Q: The target is a YkgJ family cysteine cluster protein from Thermoprotei: MRYFTWKRDYCTKCGKCCLETEMILLRSDIERIKSLGYDESFFVREIYGYKVLKNANGHCVFYNPLTKKCRIYPARPIGCRLYPIIYDEERGVTVDSYCPLANTVTKDELRRASRIIDKIVDELSRS

The starting antibody Fv, numbered sequentially along each chain, is: VH: EVKLQESGAELVKPGASVKLSCKASGYKSKIKILDWVKQRPGQGLEWIGNINIELRYSNYNEKFKNKATLTVDTSSSTAYMQLSSLTSDDSAVYYCARGVVTLLNLGRRRYDFWGQGTSVTVSS VL: DIVMTQSQKFMSTSVGDRVSITCKASQNVYIFVSWYQQKPGKSPKPLIYWASNRYTGVPDRFTGSRSGTDFTLTISNVQSEDLADYFCEQGFQEYVTFGAGTKLELK

Structure prediction before any mutation:
């Protein structure tokens, strides 16, 4: 799955979004990461009833703060692939200004991500 | 518009329990996470925990794990907080507040709507 | 736990003044600090989220800023209705913490 290809070189030198992450994991994200040989107990926790990435020492378990690389970069959860595009309950689908690349997001990218995010929000709203 | 209606003031005896309510309305989505906050007279705010109204999952400040129990009635969008084994330290105003949901990373809590507060007075 | 320190418990001011209320985080919380106003007997009112973003309906005289772990709420042209307690809050970590508050009083 290719959502945004422009981020590759920068994101491997940044890693801010991997700090204190509560990135949602869809069932498909979990299965993809398990296929790499990881147990769920290593990288999944629950918050608010949603499955999310685990942290260790203040960052995602897959993030190395010394190298600034994600061990599973090609298999990242969909939320990590869409970032810095997010859904905010007050603002709707928007761009997170916390990301240094926020200003590089195009209207077309935002529109494509909106459709994906809407499906994810619908999925997460089902009990 | 989002509204949070809390239950009325409570006067209770030490050792008793009390159950406070917060009815939520006006949300744009079904993802509803509600936080509870304590404020003793003349003091600051202390986070108790939160609950997902739809999924009925709660998360607690460790300090309050043995004091507060968060539950919901999803059909009425009403959150409840039961405070047990009350002491004078529990005398406070208790707020419910909407924690704004940000996806796909849930963190970075902020509170854009607050209930009016429920005063709990514990007296012998 | 992340401690949010508001070093001044009280600040005296006059209508028309410019005041700055500070809040220091004990560790990096990036931009994820919010500010709330509270009047006696009332619930907190949200002012600023994520360091510098005003909520809808908050007057332009309220501005927020960040320098590292130091966060500032500035009120320009103070009005009598601005006399209240002001609290910062960090939401970077799952475990939310608040500053102890700064009470803005009229001279």
């Amino acid at each position: 799955m290719r959502y945004f290809t422009w981020k590759r070189d920068y994101c491997t030198k940044c890693g801010k979004c991997c700090l204190e992450t509560e990135m949602i994991l869809l069932r498909s994200d979990i299965e993809r990461i398990k296929s790499l040989g990881y147990d769920e107990s290593f990288f999944v926790r629950e918050i608010y009833g949603y499955k999310v990435l685990k942290n260790a020492n203040g960052h995602c378990v897959f993030y190395n703060p010394l190298t600034k690389k994600c061990r599973i970069y090609p298999a990242r959860p969909i939320g990590c692939r869409l970032y810095p595009i997010i859904y905010d309950e007050e603002r709707g689908v928007t761009v997170d200004s916390y990301c240094p690349l926020a200003n590089t997001v195009t209207k077309d990218e935002l529109r494509r991500a909106s459709r994906i995010i809407d499906k994810i929000v619908d999925e997460l709203s089902r009990s | 518009e989002v509204k949070l209606q809390e239950s009325g003031a409570e006067l209770v005896k030490p050792g008793a329990s009390v159950k406070l309510s917060c009815k939520a309305s006006g949300y744009k989505s079904k993802i509803k996470i509600l936080d509870w906050v304590k404020q003793r007279p003349g003091q600051g705010l202390e986070w108790i925990g939160n609950i997902n109204i739809e999924l009925r999952y709660s998360n607690y400040n460790e300090k309050f794990k043995n004091k507060a129990t968060l539950t919901v009635d999803t059909s009425s969008s009403t959150a409840y907080m039961q405070l047990s084994s009350l002491t004078s330290d529990d005398s406070a105003v208790y707020y419910c507040a909407r924690g704004v949901v940000t996806l796909l990373n849930l963190g970075r809590r902020r509170y854009d709507f607050w209930g009016q507060g429920t005063s709990v007075t514990v007296s012998s | 736990d992340i401690v949010m320190t508001q070093s001044q418990k009280f600040m005296s001011t006059s209508v028309g003044d410019r005041v700055s209320i500070t809040c220091k985080a004990s560790q990096n919380v990036y931009i994820f600090v919010s500010w709330y106003q509270q009047k006696p007997g009332k619930s907190p009112k949200p002012l600023i989220y994520w360091a510098s973003n005003r909520y809808t309906g908050v007057p332009d005289r309220f501005t927020g800023s960040r320098s590292g772990t130091d966060f500032t709420l500035t009120i320009s042209n103070v009005q009598s209705e601005d006399l209240a307690d002001y609290f910062c809050e960090q939401g970077f970590q799952e475990y939310v913490t608040f500053g102890a508050g700064t009470k803005l009083e009229l001279k």

A: The structures and the effects of mutations at the interface are all computed predictions, not measurements.

Q: What happens with heavy-chain Leu55 to Phe plus light-chain Glu94 to Gln?

A: Predicted binding is about the same, so neither is kept. Phe55 meets the target's Gly49, Tyr50 and Ser127, just as leucine does. Gln94 trades a salt bridge with target Arg45 for hydrogen bonds to Glu22 and Tyr48, perhaps an even exchange.

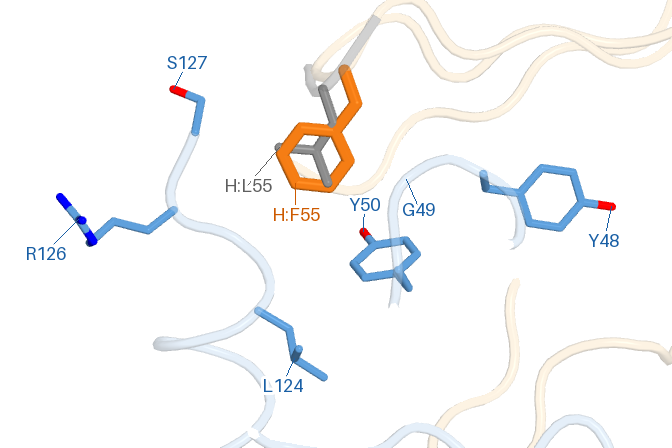
Heavy-chain Leu55 (gray) to Phe (orange), with target residues including Gly49, Tyr50 and Ser127 in blue. Throughout, dashed lines are the polar contacts of just the one model drawn; the description keeps to bonds found in a majority of the models.

Q: And heavy-chain Ile33 to Leu with Leu104 to Pro?

A: The pair is predicted to boost binding and enters the parent sequence. Leu33, in CDR-H1, still touches target Tyr48. In CDR-H3, Pro104 keeps the backbone hydrogen bond with target Ile24 and the Gly79 contact, exchanging Ile120 for Met23 and Ile86. Proline may steady the loop, though either mutation could be responsible.

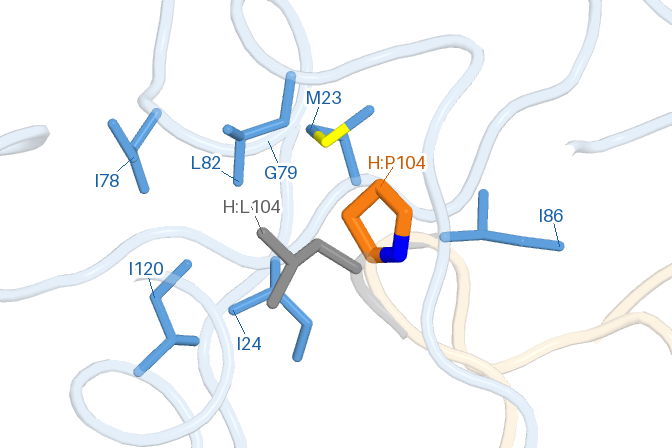
Heavy-chain Leu104 to Pro, with target Met23, Ile24, Gly79 and Ile86.

Q: What about heavy-chain Leu103 to Phe with light-chain Glu94 to Val?

A: This variant is less likely to bind, by the model, and is dropped. Phe103 retains leucine's contacts and adds target Val121. Val94 loses the salt bridge to target Arg45 and, unlike glutamine, supplies no hydrogen bonds in return, which may contribute.

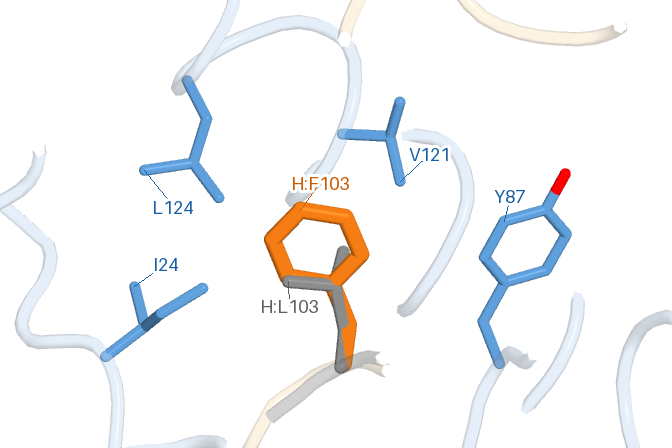
Heavy-chain Leu103 to Phe, with target Ile24, Tyr87, Val121 and Leu124.

Q: Heavy-chain Arg108 to Phe?

A: It is predicted to weaken binding, so arginine stays. Arg108 forms a salt bridge with target Asp96, while phenylalanine finds no lasting partner. The charge pairing probably matters.

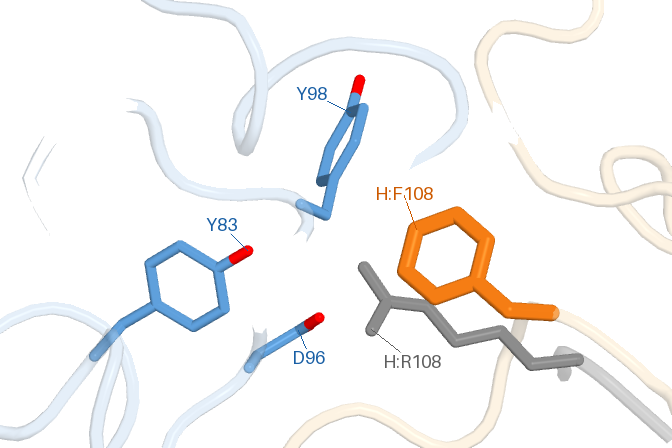
Heavy-chain Arg108 to Phe, with target Tyr83, Asp96 and Tyr98.

Q: How does heavy-chain Gly107 to Arg fare?

A: It brings a predicted gain and joins the parent sequence. Glycine only grazes target Glu22, whereas arginine lies against it and hydrogen-bonds to the backbone of Leu19. A long, positive side chain plausibly suits this acidic loop.

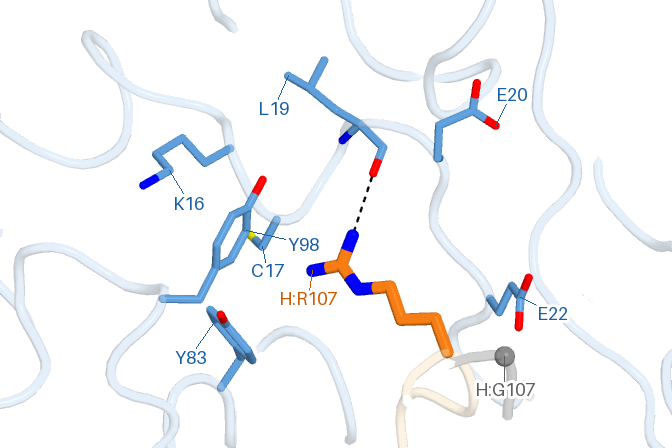
Heavy-chain Gly107 to Arg, with target Leu19, Glu20 and Glu22.

Q: What about heavy-chain Pro104 to Phe with light-chain Tyr49 to Asp?

A: The predicted loss is large, and both are discarded. Phe104 reaches more hydrophobic target residues, including Leu82, Ile117 and Ile120, but loses the backbone bond with Ile24. Asp49, in the framework, pairs with target Arg91 but places a negative charge beside Glu90. Either could be costly.

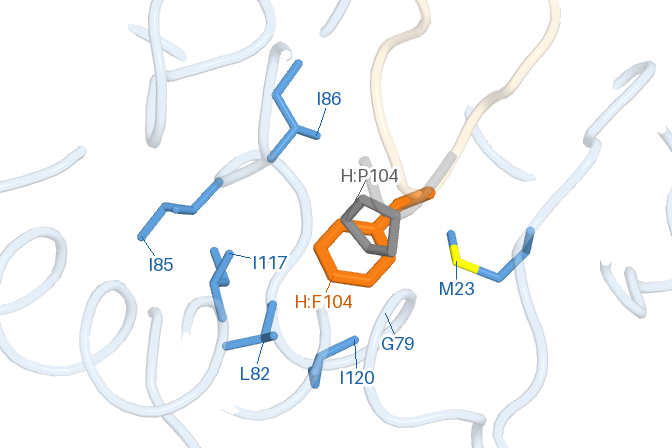
Heavy-chain Pro104 to Phe, with target Met23, Leu82, Ile117 and Ile120.

Q: Heavy-chain Val100 to Leu with light-chain Tyr30 to Asp?

A: Predicted binding hardly moves, and the parent sequence stands. Leu100 rests against target Glu89, which valine only brushes. Asp30 touches target Tyr98 as tyrosine does, so that contact seems not to need a ring.

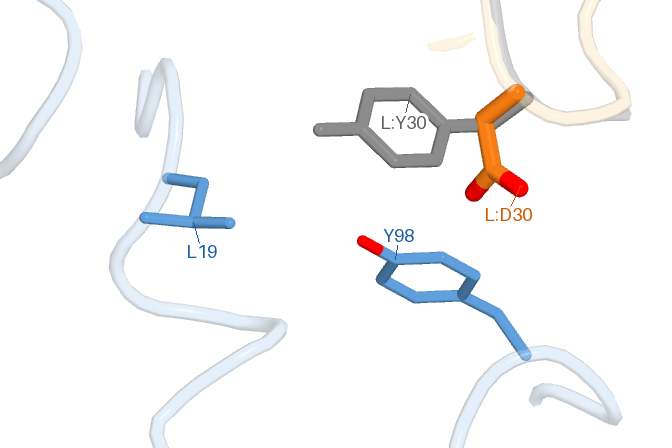
Light-chain Tyr30 to Asp, with target Leu19 and Tyr98.

Q: And heavy-chain Arg107 to Ser with light-chain Tyr49 to Arg?

A: Together they are predicted to diminish binding and are left out. Arg49 gains a salt bridge with target Glu90. Ser107 bonds to target Glu22 through its backbone but gives up the bond to Leu19. Losing arginine's reach may outweigh the new bridge, though the effects are not separated.

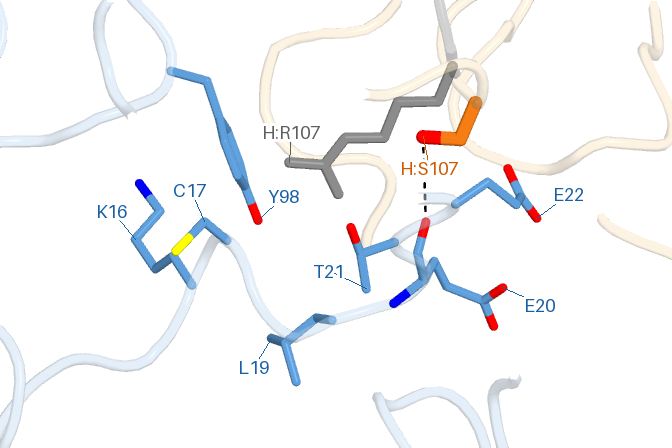
Heavy-chain Arg107 to Ser, with target Leu19, Glu20 and Glu22.

Q: What comes of heavy-chain Leu33 to Tyr with Pro104 to Phe?

A: The model makes this variant less likely to bind, so it is set aside. Tyr33 adds a hydrogen bond to the backbone of target Tyr48 and touches Tyr50. Phe104 again reaches Leu82, Ile117 and Ile120, this time keeping the Ile24 bond. These richer contacts do not explain the loss.

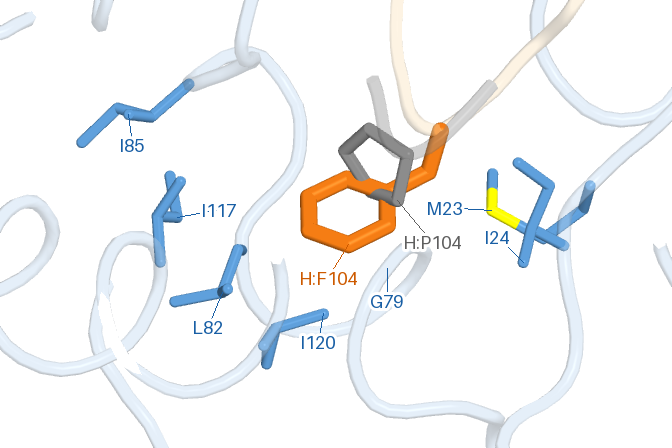
Heavy-chain Pro104 to Phe, with target Ile24, Leu82, Ile117 and Ile120.

Q: Heavy-chain Val100 to Leu alone?

A: The prediction is essentially unchanged, and valine stays. Leucine again makes fuller contact with target Glu89, but extra hydrocarbon against a charged residue apparently offers little.

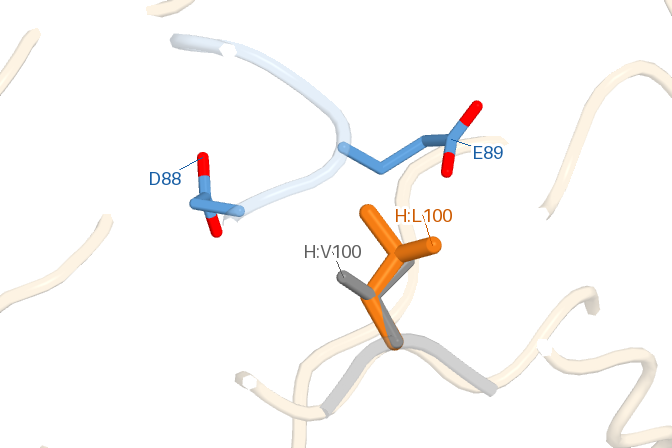
Heavy-chain Val100 to Leu, with target Asp88 and Glu89.

Q: What about heavy-chain Glu54 to Asp with Leu55 to Ile?

A: Predicted binding stays level, and neither is adopted. Neither acid at position 54 has a stable target contact. Ile55 keeps target Gly49 but loses Tyr50, suggesting that this part of CDR-H2 tolerates different hydrophobic shapes.

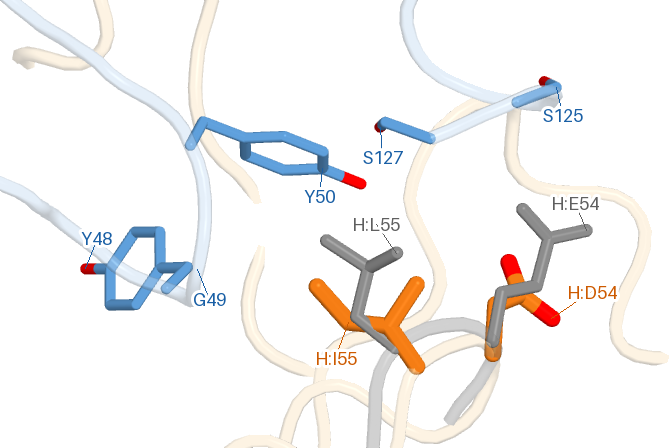
Heavy-chain Leu55 to Ile and Glu54 to Asp, with target Gly49 and Tyr50.

Q: And heavy-chain Gly99 to Leu with Thr102 to Val?

A: These are predicted to strengthen binding, and the parent sequence takes both. Leu99 reaches target Tyr48, where glycine has no regular contact. Val102 keeps threonine's contact with target Ile86 and adds Asp88. Heavy-chain Lys28 and Ser29 also gain hydrogen bonds to target Glu89. Better hydrophobic packing may help, but neither mutation can be credited alone.

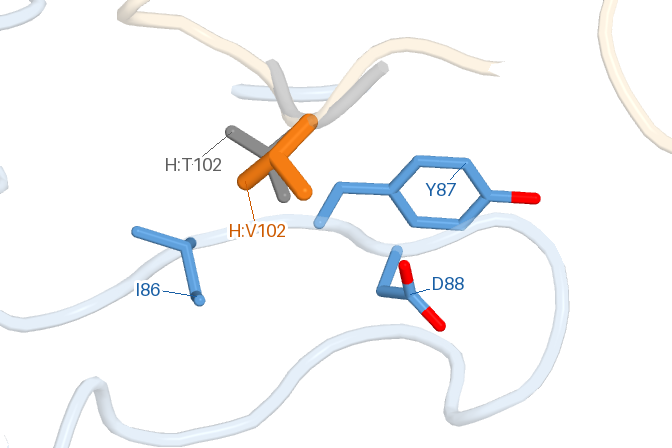
Heavy-chain Thr102 to Val, with target Ile86, Tyr87 and Asp88.

Q: Heavy-chain Leu33 to Asp?

A: Binding is predicted to weaken sharply, so leucine remains. Leucine sits against target Tyr48, while aspartate scarcely reaches it or Tyr50. A short, charged side chain probably makes a poor partner for these aromatic rings.

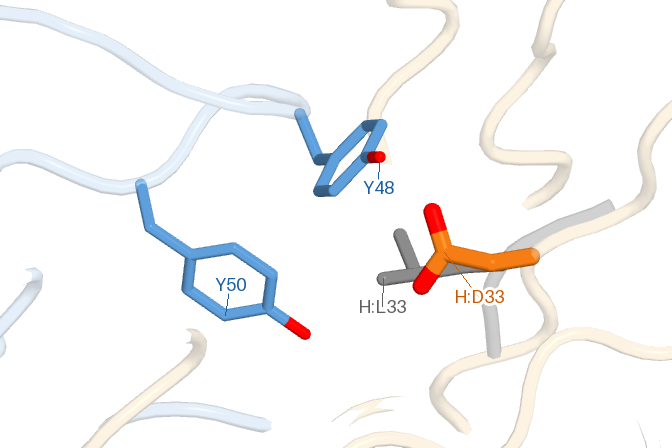
Heavy-chain Leu33 to Asp, with target Tyr48 and Tyr50.

Q: How about heavy-chain Leu33 to Ile with Leu103 to Phe?

A: The result is a predicted loss, and neither carries forward. Ile33 still touches target Tyr48. Phe103 keeps the backbone bond with target Tyr87 and adds contacts with Ile24 and Leu124, while heavy-chain Ile31 loses Leu124. The cause is unclear, though both variants containing Phe103 fall behind.

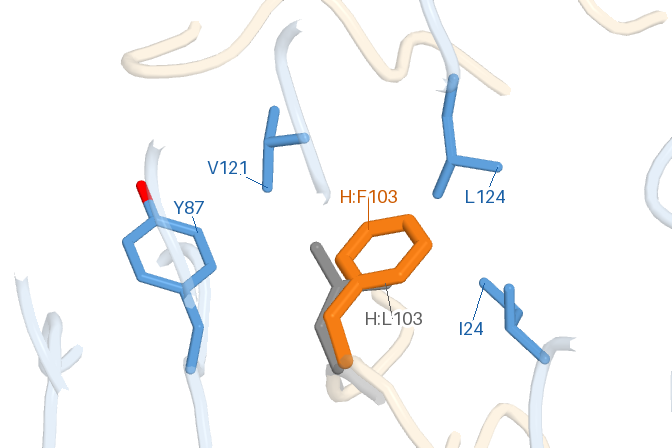
Heavy-chain Leu103 to Phe, with target Ile24, Tyr87 and Leu124.

Q: And heavy-chain Arg107 to Tyr?

A: It is predicted to diminish binding and is not kept. In the current parent sequence, Arg107 forms salt bridges with target Glu20 and Glu22. Tyrosine merely rests against Glu22, suggesting that bulk cannot replace charge and hydrogen bonding here.

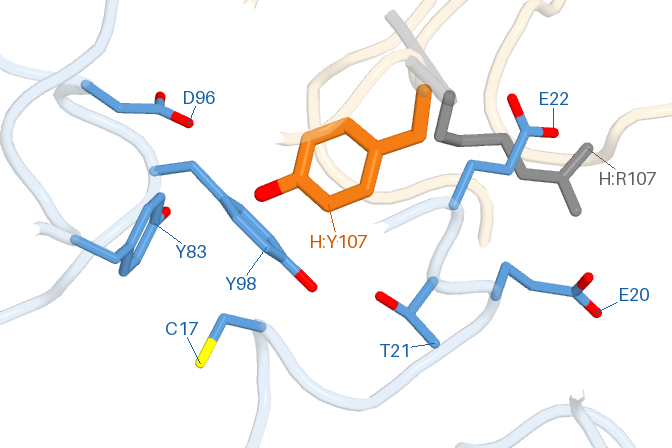
Heavy-chain Arg107 to Tyr, with target Glu20 and Glu22.

Q: Which design comes out best overall?

A: The one combining heavy-chain Ile33 to Leu, Gly99 to Leu, Thr102 to Val, Leu104 to Pro and Gly107 to Arg. It has a large predicted gain over the start and a confidently modelled interface: VH: EVKLQESGAELVKPGASVKLSCKASGYKSKIKLLDWVKQRPGQGLEWIGNINIELRYSNYNEKFKNKATLTVDTSSSTAYMQLSSLTSDDSAVYYCARLVVVLPNLRRRRYDFWGQGTSVTVSS VL: DIVMTQSQKFMSTSVGDRVSITCKASQNVYIFVSWYQQKPGKSPKPLIYWASNRYTGVPDRFTGSRSGTDFTLTISNVQSEDLADYFCEQGFQEYVTFGAGTKLELK

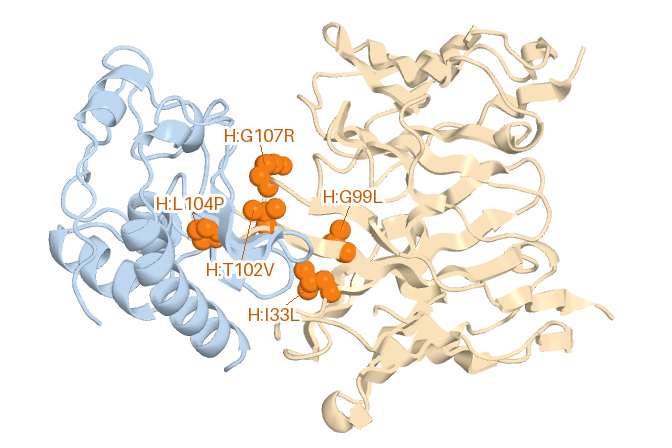
The final complex, with the target pale blue, the binder pale orange and the changed side chains as orange spheres.

Q: What does this target want from a binder?

A: The predictions favor an interface led by CDR-H3, with heavy-chain Leu103, Pro104 and Leu106 making backbone hydrogen bonds to target Tyr87, Ile24 and Glu22. They also favor positive charge facing the target's acids: heavy-chain Arg107 at Glu20 and Glu22, and Arg108 at Asp96. Heavy-chain Arg98, Arg109 and Arg110 form further salt bridges, though their importance is untested.

Moderately sized hydrophobic side chains suit the rest: heavy-chain Leu33 and Leu99 against target Tyr48, and Val102 and Pro104 against Ile86. Heavy-chain positions 54, 55 and 100 and light-chain position 30 appear tolerant.

The predictions argue against aspartate at heavy-chain 33 and against replacing Arg107 or Arg108 with aromatics. Phenylalanine at heavy-chain 103 or 104 also looks unfavorable despite its extra contacts, although it appears only alongside other mutations.